# Substitutions in an antibody Fv against an AfaD family invasin

The target is an AfaD family invasin from the Enterobacter cloacae complex: MRPQKNGIINKDAVLGEGYVVYHNPHTGFQIWSDAVKTTDQPHRYELVGKSGSSNKLRIRLGGQDWHQDQENGKGILLMSGDDVVKFILYSDGEQTAISDEYPVQIHGVVLLP

The starting binder is an antibody Fv: VH: QVQLVQSGAEVKKPGASVKVSCKASGYNVLDHEINWVRQAPGQGLEWIGWIHLLLGVTKYNEKFKGRVTMTRDTSISTAYMELSRLRSDDTAVYYCATGVDPENTFFEYWGQGTLVTVSS VL: DIQMTQSPSSLSASVGDRVTITCKASQNVGSYFAWFQQKPGKAPKALIYSASNLQSGVPSRFSGSGSGTDFTLTISSLQPEDFATYYCQQYLRGRYTFGQGTKLEIK

Predicted starting complex, target first:
Amino acid sequence: MRPQKNGIINKDAVLGEGYVVYHNPHTGFQIWSDAVKTTDQPHRYELVGKSGSSNKLRIRLGGQDWHQDQENGKGILLMSGDDVVKFILYSDGEQTAISDEYPVQIHGVVLLP
Amino acid sequence: QVQLVQSGAEVKKPGASVKVSCKASGYNVLDHEINWVRQAPGQGLEWIGWIHLLLGVTKYNEKFKGRVTMTRDTSISTAYMELSRLRSDDTAVYYCATGVDPENTFFEYWGQGTLVTVSS
Amino acid sequence: DIQMTQSPSSLSASVGDRVTITCKASQNVGSYFAWFQQKPGKAPKALIYSASNLQSGVPSRFSGSGSGTDFTLTISSLQPEDFATYYCQQYLRGRYTFGQGTKLEIK
Repeated sequence: MRPQKNGIINKDAVLGEGYVVYHNPHTGFQIWSDAVKTTDQPHRYELVGKSGSSNKLRIRLGGQDWHQDQENGKGILLMSGDDVVKFILYSDGEQTAISDEYPVQIHGVVLLP
Repeated sequence: QVQLVQSGAEVKKPGASVKVSCKASGYNVLDHEINWVRQAPGQGLEWIGWIHLLLGVTKYNEKFKGRVTMTRDTSISTAYMELSRLRSDDTAVYYCATGVDPENTFFEYWGQGTLVTVSS
Repeated sequence: DIQMTQSPSSLSASVGDRVTITCKASQNVGSYFAWFQQKPGKAPKALIYSASNLQSGVPSRFSGSGSGTDFTLTISSLQPEDFATYYCQQYLRGRYTFGQGTKLEIK
């Protein structure tokens, strides 16, 4: 996660993007993070900055045609047989964040028939 | 200002390969994909694939899988598209294109085009 | 693949006319949809993105509407510089297809 300028981060600002790649037949993908969830929603997290444990940044996973894993609370799902799919990390609402590095680990699995 | 500058026109024989370059500047080049599109004379637009300049991730149109290879050189902000086993119906103008909005990936900016002529 | 079918393939119109071009997607593409203008010898130019959003620097006589599978480009009062070929594009999930094009000739 790249650092943001001190001050207000707009609601839904794009903070980063990534890809999930799988070249064999499949029906979809699921991605999630082990970061602390901020709500009961499966795709919203709070990150802690490297420079201090009080530095917080709220994020949500999203992107084109991804949907929440409401049933199991585990990130987001995309039903697609494509080899390469993109996801986006958004600011989770408008917020004020201290300039810092906010590491995040994203996990993924392929959904098979 | 966003700018995509392509290599010059090529004349090739059937069976050969061609490699077209696209040098990108004026935006966060490494954060975005470069798409390749071709247009045969008097014909419409056909998407070939894209490459992400930093990550090197590619996605190809199935029509071209097996014949197309996309690469990049991050040190000079340049994408390459190589098409092998050329045939006469590969004669086209080849464009590179990009968008700078990760949520709206339509082709906002285009290179000037590279004419590739395949003739015996 | 998602096929994009434009109608009409060509049309002739007079300066001042209202012109409508349609594009049908074979699958629901939501609003991941754009319109382009291309003049001979030049690269395409984006007009509309996200189905209805006007690209910066594009005259307000151009507008787009639709979502899902049916999309429309409208030129409210045709000008001589609008003589061109128009293409629709879907950009769902980082796979791209274009309509076959609509050639607009000024009568």

Binder residues are marked HC (heavy chain) or LC (light chain) and numbered sequentially along each chain, not by an antibody scheme. All structures and binding changes described here come from computation, and none has been confirmed by measurement.

## The site

On the target's strands, Tyr19 meets HC Glu33, Trp50, His52, Leu55 and Val57, while target Val84 lies against HC Trp50 and Lys59. HC Pro102 and Glu103 reach target Val14, Lys86 and Tyr90. The light chain faces polar and acidic loop residues of the target: Gln64, Asp65 and Asp82.

Each design is made from, and compared with, the best one so far, called the reference. Initially this is the starting Fv.

## Design 1: LC p.Leu92Ser and p.Arg93Tyr

Both substitutions lie in CDR-L3. LC Leu92 rests against target Gln64. LC Arg93 hydrogen-bonds to Gln64 through its backbone and lies against target Asp65, forming a salt bridge.

Predicted binding is weaker. The complex cannot be modelled reliably, so the new contacts are unknown. Losing a positive charge beside Asp65 is a plausible cause, but the two substitutions cannot be separated.

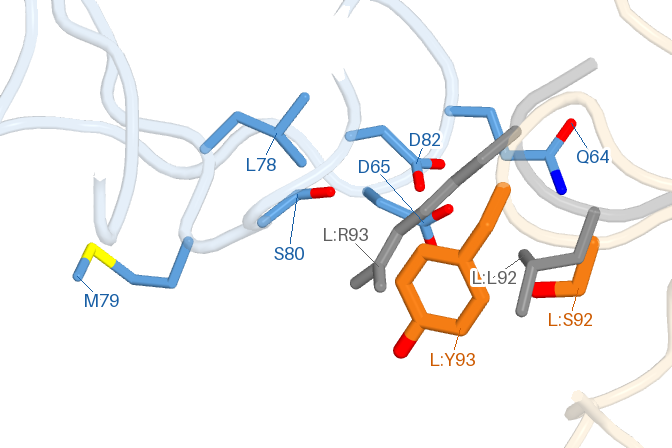
LC p.Leu92Ser and p.Arg93Tyr near target Gln64, Asp65 and Ser80, with old side chains gray, new ones orange and target residues blue. These views use one predicted model apiece and draw its polar contacts as dashes; the text follows the consensus of the predictions, so the two can differ.

## Design 2: HC p.Trp50Ile

HC Trp50, in CDR-H2, lies against target Tyr19 and Val84. With isoleucine here, predicted binding is far weaker, and no dependable binding arrangement emerges. A smaller, branched side chain probably cannot cover the surface that the broad indole ring spans, even though both are hydrophobic.

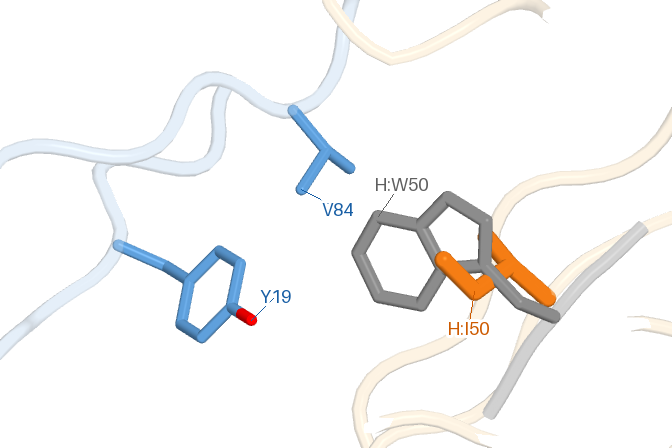
HC p.Trp50Ile, overlaid on the reference pose, with target Tyr19 and Val84.

## Design 3: HC p.Val57Ile and LC p.Arg95Glu

HC Val57 in CDR-H2 touches target Tyr19, and LC Arg95 in CDR-L3 forms a salt bridge with target Asp82.

The predicted effect is strongly negative, and the binder's placement is uncertain. Putting a carboxylate opposite Asp82 seems a likelier cause than adding a carbon to valine, although this design isolates neither change.

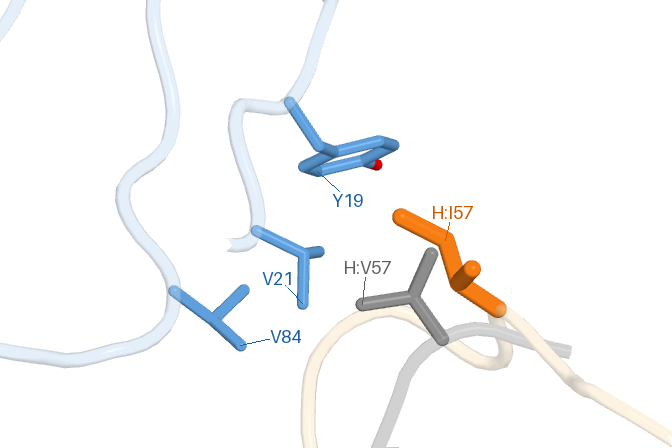
HC p.Val57Ile beside target Tyr19, Val21 and Val84.

## Design 4: LC p.Arg93Ser

LC Arg93, the partner of target Gln64 and Asp65, now changes alone. Serine is predicted to weaken binding greatly. There is no trustworthy model of its contacts, but a short, neutral side chain cannot form the salt bridge to Asp65, which may explain the loss.

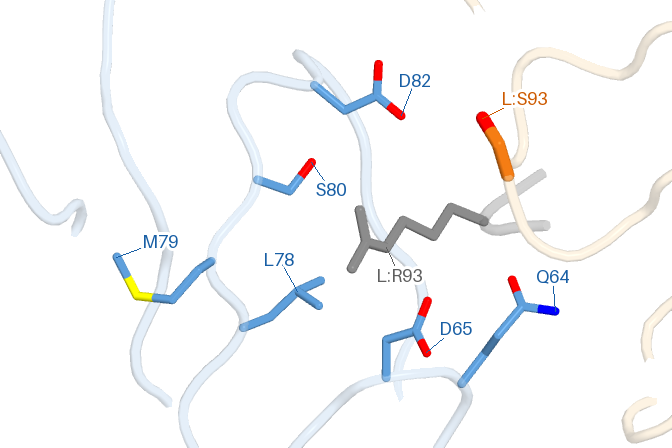
LC p.Arg93Ser, overlaid on the reference pose, near target Gln64, Asp65 and Ser80.

## Design 5: LC p.Gly94Leu

LC Gly94 in CDR-L3 has no side chain and makes no consistent contact with the target. With leucine, predicted binding is improved, and this design becomes the reference.

LC Leu94 settles against target Lys86. Lysine carries a long hydrocarbon stem beneath its charged tip, so the gain probably comes from new nonpolar contact. Replacing glycine may also stiffen the loop.

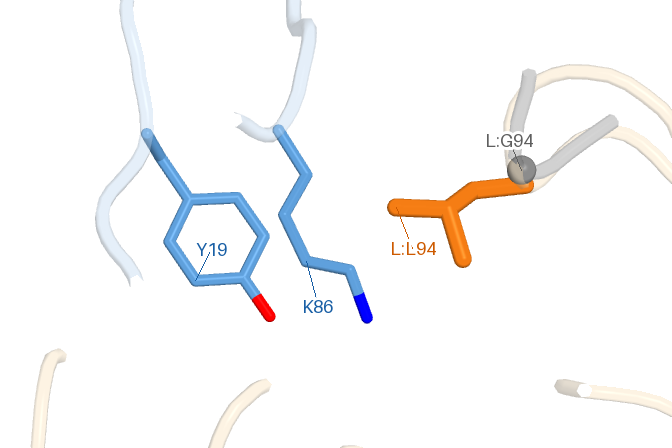
LC p.Gly94Leu with target Tyr19 and Lys86.

## Design 6: LC p.Arg93Gly

In the new reference, LC Arg93 keeps its backbone hydrogen bond to target Gln64 and its salt bridge with Asp65. Replacing it with glycine reduces predicted binding.

LC Gly93 only grazes Gln64. LC Leu94 gains contact with target Val85, but this apparently does not make up for the missing charge pair.

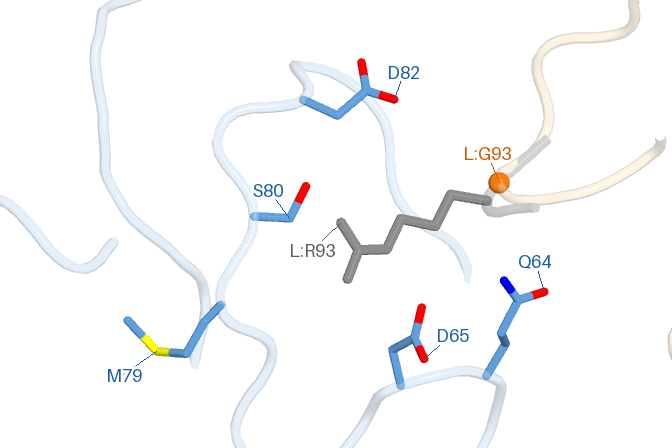
LC p.Arg93Gly near target Gln64, Asp65 and Ser80.

## Design 7: HC p.Leu55Arg

HC Leu55 in CDR-H2 sits against target Tyr19. The arginine design underperforms in silico.

HC Arg55 still touches Tyr19 and adds a hydrogen bond to the backbone of target Glu17, and a close approach of like charges between HC Glu33 and Glu17 disappears. However, LC Arg95 loses its salt bridge with target Asp82. These mixed changes do not clearly explain the result. Partly burying a charge where leucine sat may be costly.

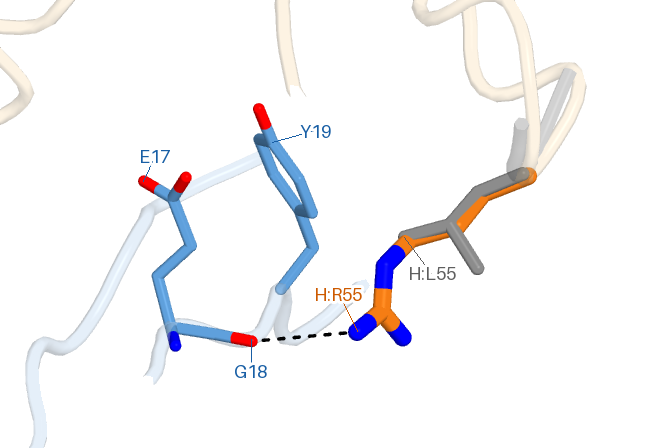
HC p.Leu55Arg beside target Glu17, Gly18 and Tyr19.

## Design 8: LC p.Arg95Lys

LC Arg95 pairs with target Asp82. With lysine, predicted binding is essentially unchanged, and the reference keeps arginine. LC Lys95 forms the same salt bridge, suggesting that either positive group suits this position.

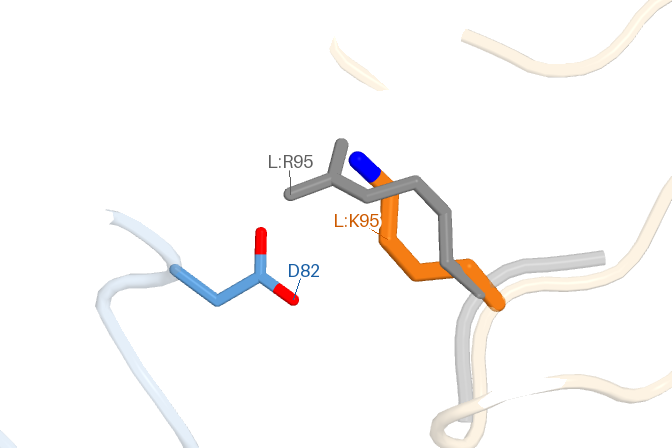
LC p.Arg95Lys opposite target Asp82.

## Design 9: HC p.Asp31Trp

HC Asp31 in CDR-H1 forms a salt bridge with target Arg2. The predicted effect of tryptophan is about neutral, and it is not carried forward.

HC Trp31 lies against Arg2, while HC Glu33 gains a salt bridge with target Lys86. Aromatic rings can interact well with arginine, so the new contacts may roughly repay the lost one.

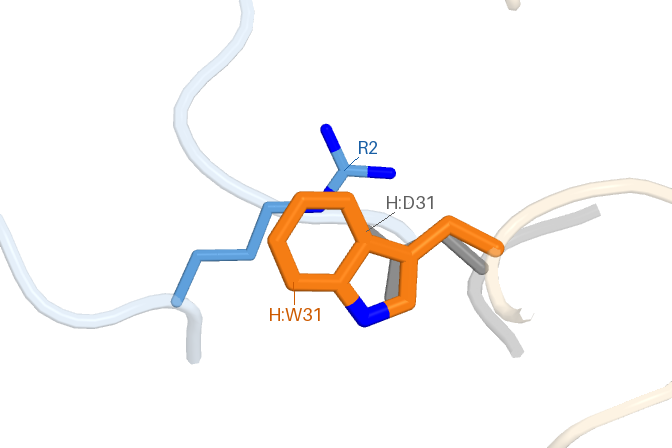
HC p.Asp31Trp beside target Arg2.

## Design 10: LC p.Leu92Lys

LC Leu92 presents a nonpolar side chain to target Gln64. Lysine is predicted to strengthen binding and joins LC Leu94 in the reference.

LC Lys92 only brushes target Gln64 and Asp65. LC Arg93 gains packing against Gln64, while LC Arg95 loses its salt bridge with target Asp82. The contacts offer no clear explanation, though a polar, positive tip may suit this acidic loop better than leucine does.

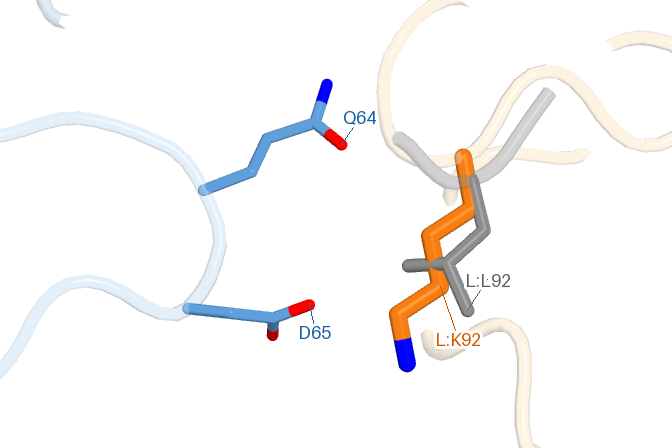
LC p.Leu92Lys near target Gln64 and Asp65.

## Design 11: HC p.His32Leu and p.Val57Ile

HC His32 in CDR-H1 has no lasting contact with the target, and HC Val57 touches target Val21 in the current reference. The design outperforms that reference in silico, and both substitutions are kept.

HC Ile57 spans target Tyr19, Val21 and Val84, whereas HC Leu32 still makes no consistent contact. A salt bridge between framework HC Lys65 and target Asp83 is lost. Fuller packing by isoleucine is a plausible reason for the gain, but an indirect contribution from HC Leu32 cannot be excluded.

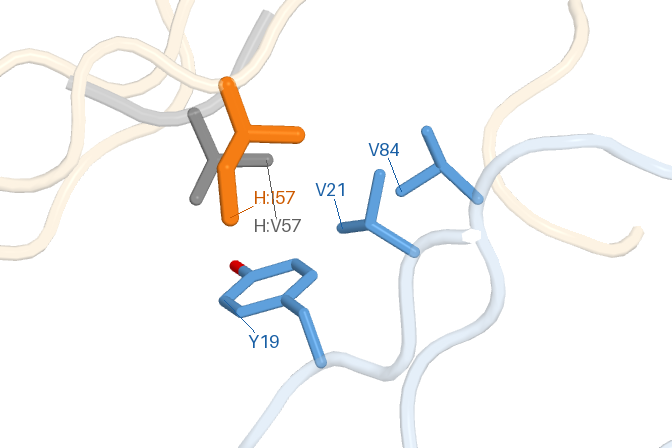
HC p.Val57Ile with target Tyr19, Val21 and Val84.

## Design 12: LC p.Lys92Tyr

LC Lys92 makes only glancing contact with target Gln64 and Asp65. Tyrosine leaves predicted binding about the same, so lysine stays.

LC Tyr92 lies against both residues and hydrogen-bonds to Asp65. Elsewhere, HC Glu33 gains packing with target Tyr19 and no longer sits close to Glu17, but packing is lost between HC Trp50 and Tyr19 and between LC Arg93 and Gln64. Gains and losses may cancel. Since tyrosine matches lysine, a long side chain with a polar end may matter more here than charge itself.

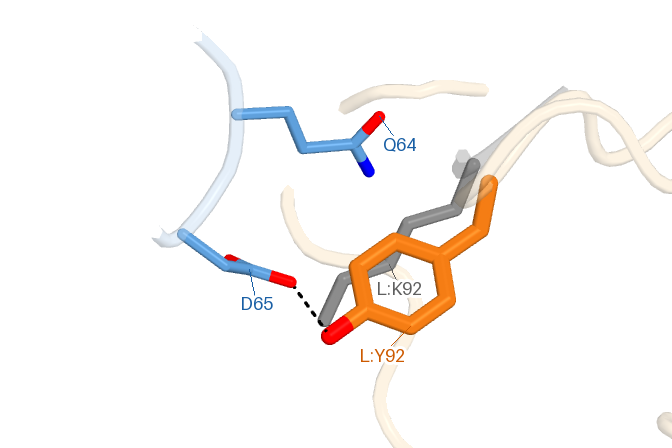
LC p.Lys92Tyr beside target Gln64 and Asp65.

## Design 13: HC p.Pro102Leu

HC Pro102 in CDR-H3 rests on target Val14, and its backbone hydrogen-bonds to target Lys86. Leucine has a negative predicted effect.

HC Leu102 retains both interactions and also reaches target Glu17, so lost contacts are not the explanation. Proline restricts the backbone and may hold the loop in a shape suited to the target.

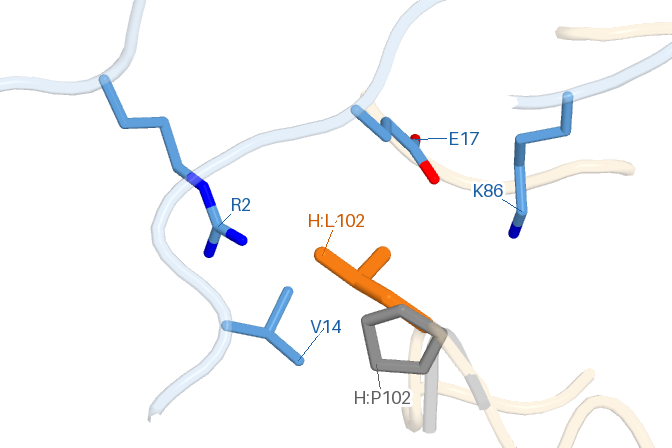
HC p.Pro102Leu among target Arg2, Val14, Glu17 and Lys86.

## Design 14: HC p.Leu55Ala and LC p.Arg93Gly

HC Leu55 touches target Tyr19. LC Arg93 now lies along target Gln64 and Asp65, keeping its backbone hydrogen bond and salt bridge, and also hydrogen-bonds to target Ser80. With both side chains shortened, predicted binding is reduced.

HC Ala55 has no consistent contact, and LC Gly93 keeps only the backbone bond. Among other shifts, HC Trp50 loses target Val84, LC Leu94 gains target Val84 and Val85, and HC Lys59 pairs with target Asp83. These gains apparently fall short. Glycine was already unfavorable alone in design 6, so alanine's share is unknown.

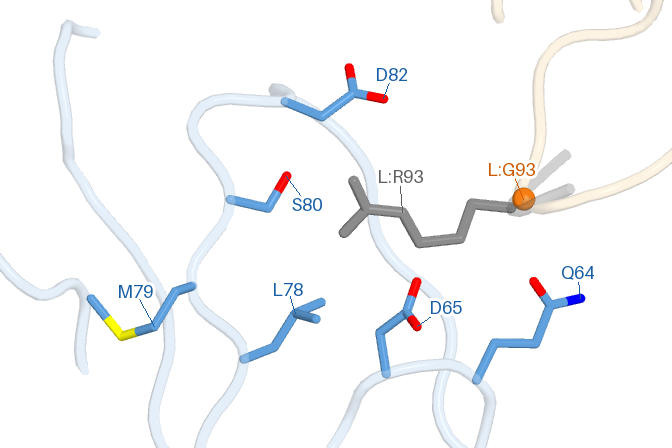
LC p.Arg93Gly with target Gln64, Asp65 and Ser80.

## Design 15: HC p.Thr58Arg

HC Thr58 in CDR-H2 just skims target Val84. With arginine, predicted binding is practically unchanged, and threonine is retained. HC Arg58 makes the same marginal contact, so the added length and charge seem to find no partner.

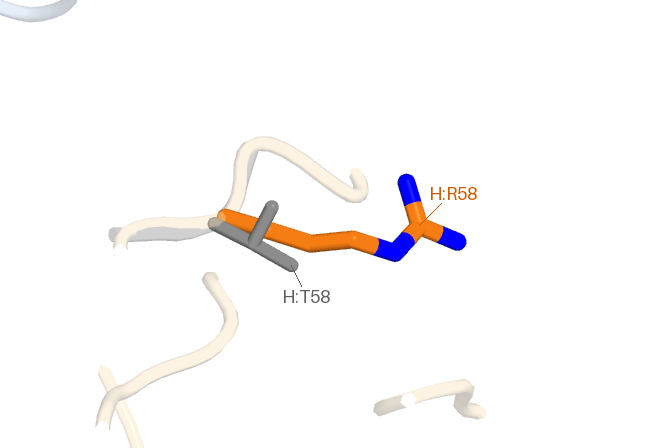
HC p.Thr58Arg, with no target residue near enough to be drawn.

## Design 16: LC p.Arg93Ala

Alanine replaces LC Arg93, which engages target Gln64, Asp65 and Ser80. Predicted binding is much weaker.

LC Ala93 holds no stable contact, although LC Lys92 takes up a backbone hydrogen bond to Gln64. HC Lys59 loses its hydrogen bond and packing with target Val84, and LC Leu94 loses target Lys86. Losses in both chains suggest that the arginine helps position the whole Fv.

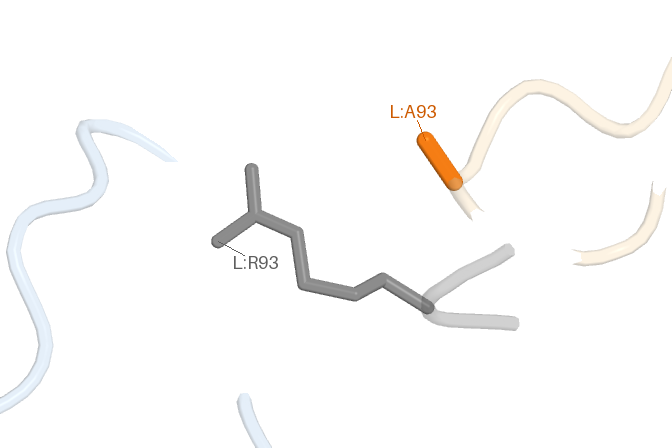
LC p.Arg93Ala, with the reference binder overlaid on the new pose and no target residue near enough to be drawn.

## Design 17: HC p.Ile57Phe

HC Ile57 contacts target Tyr19, Val21 and Val84. Phenylalanine is predicted to weaken binding.

HC Phe57 keeps Tyr19 and Val21 but misses Val84. HC Pro102 gains contact with target Glu17, while HC Trp50, HC Lys59 and LC Leu94 lose their packing against target Tyr19, Val84 and Lys86, respectively. The rigid ring is probably too bulky to fit without displacing its neighbors.

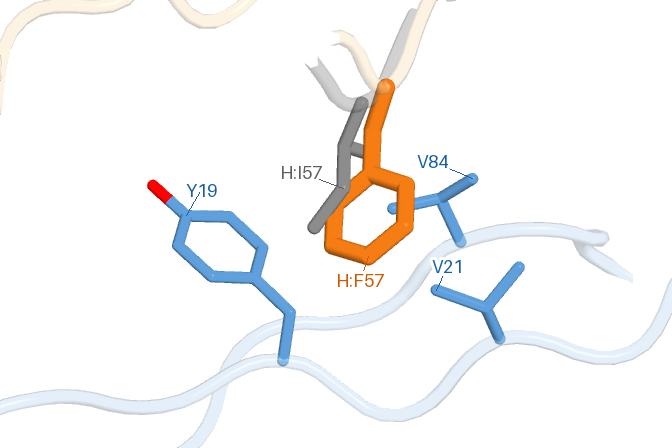
HC p.Ile57Phe beside target Tyr19, Val21 and Val84.

## The final design

The best overall is design 11, which carries HC p.His32Leu, HC p.Val57Ile, LC p.Leu92Lys and LC p.Gly94Leu. Its predicted binding is far stronger than that of the starting Fv, and its interface is modelled with confidence.

Its sequence is: VH: QVQLVQSGAEVKKPGASVKVSCKASGYNVLDLEINWVRQAPGQGLEWIGWIHLLLGITKYNEKFKGRVTMTRDTSISTAYMELSRLRSDDTAVYYCATGVDPENTFFEYWGQGTLVTVSS VL: DIQMTQSPSSLSASVGDRVTITCKASQNVGSYFAWFQQKPGKAPKALIYSASNLQSGVPSRFSGSGSGTDFTLTISSLQPEDFATYYCQQYKRLRYTFGQGTKLEIK

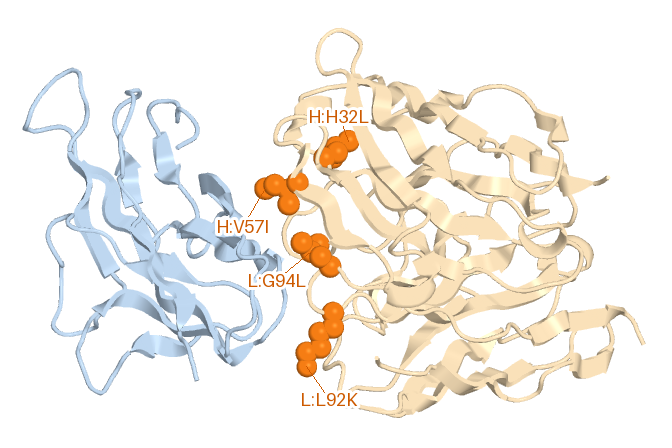
The final complex, with the target pale blue, the binder pale orange and side chains that differ from the start as orange spheres.

## What this target wants from a binder

At the target's acidic loops, the predictions favor arginine at LC 93, reaching target Gln64, Asp65 and Ser80. Every design that replaces it underperforms in silico. Beside it, they favor lysine or tyrosine at LC 92, and leucine at LC 94 against target Lys86. LC 95 accepts arginine or lysine, although its salt bridge is absent from the final model.

Around target Tyr19, Val21 and Val84, the predictions favor hydrophobic side chains of matching size: tryptophan at HC 50, leucine at HC 55 and isoleucine at HC 57, whose benefit is seen only together with HC Leu32. Proline is preferred to leucine at HC 102. HC Glu33, His52, Lys59 and Glu103 and LC Tyr32 also form part of the modelled interface but remain untested, while HC 31 and 58 tolerate the substitutions tried.

The predictions argue against shrinking HC Trp50 or LC Arg93, against arginine at HC 55 or phenylalanine at HC 57, and probably against an acidic residue at LC 95. They also caution against judging a substitution by its new contacts alone, since a side chain can touch more of the target while predicted binding stays level or falls.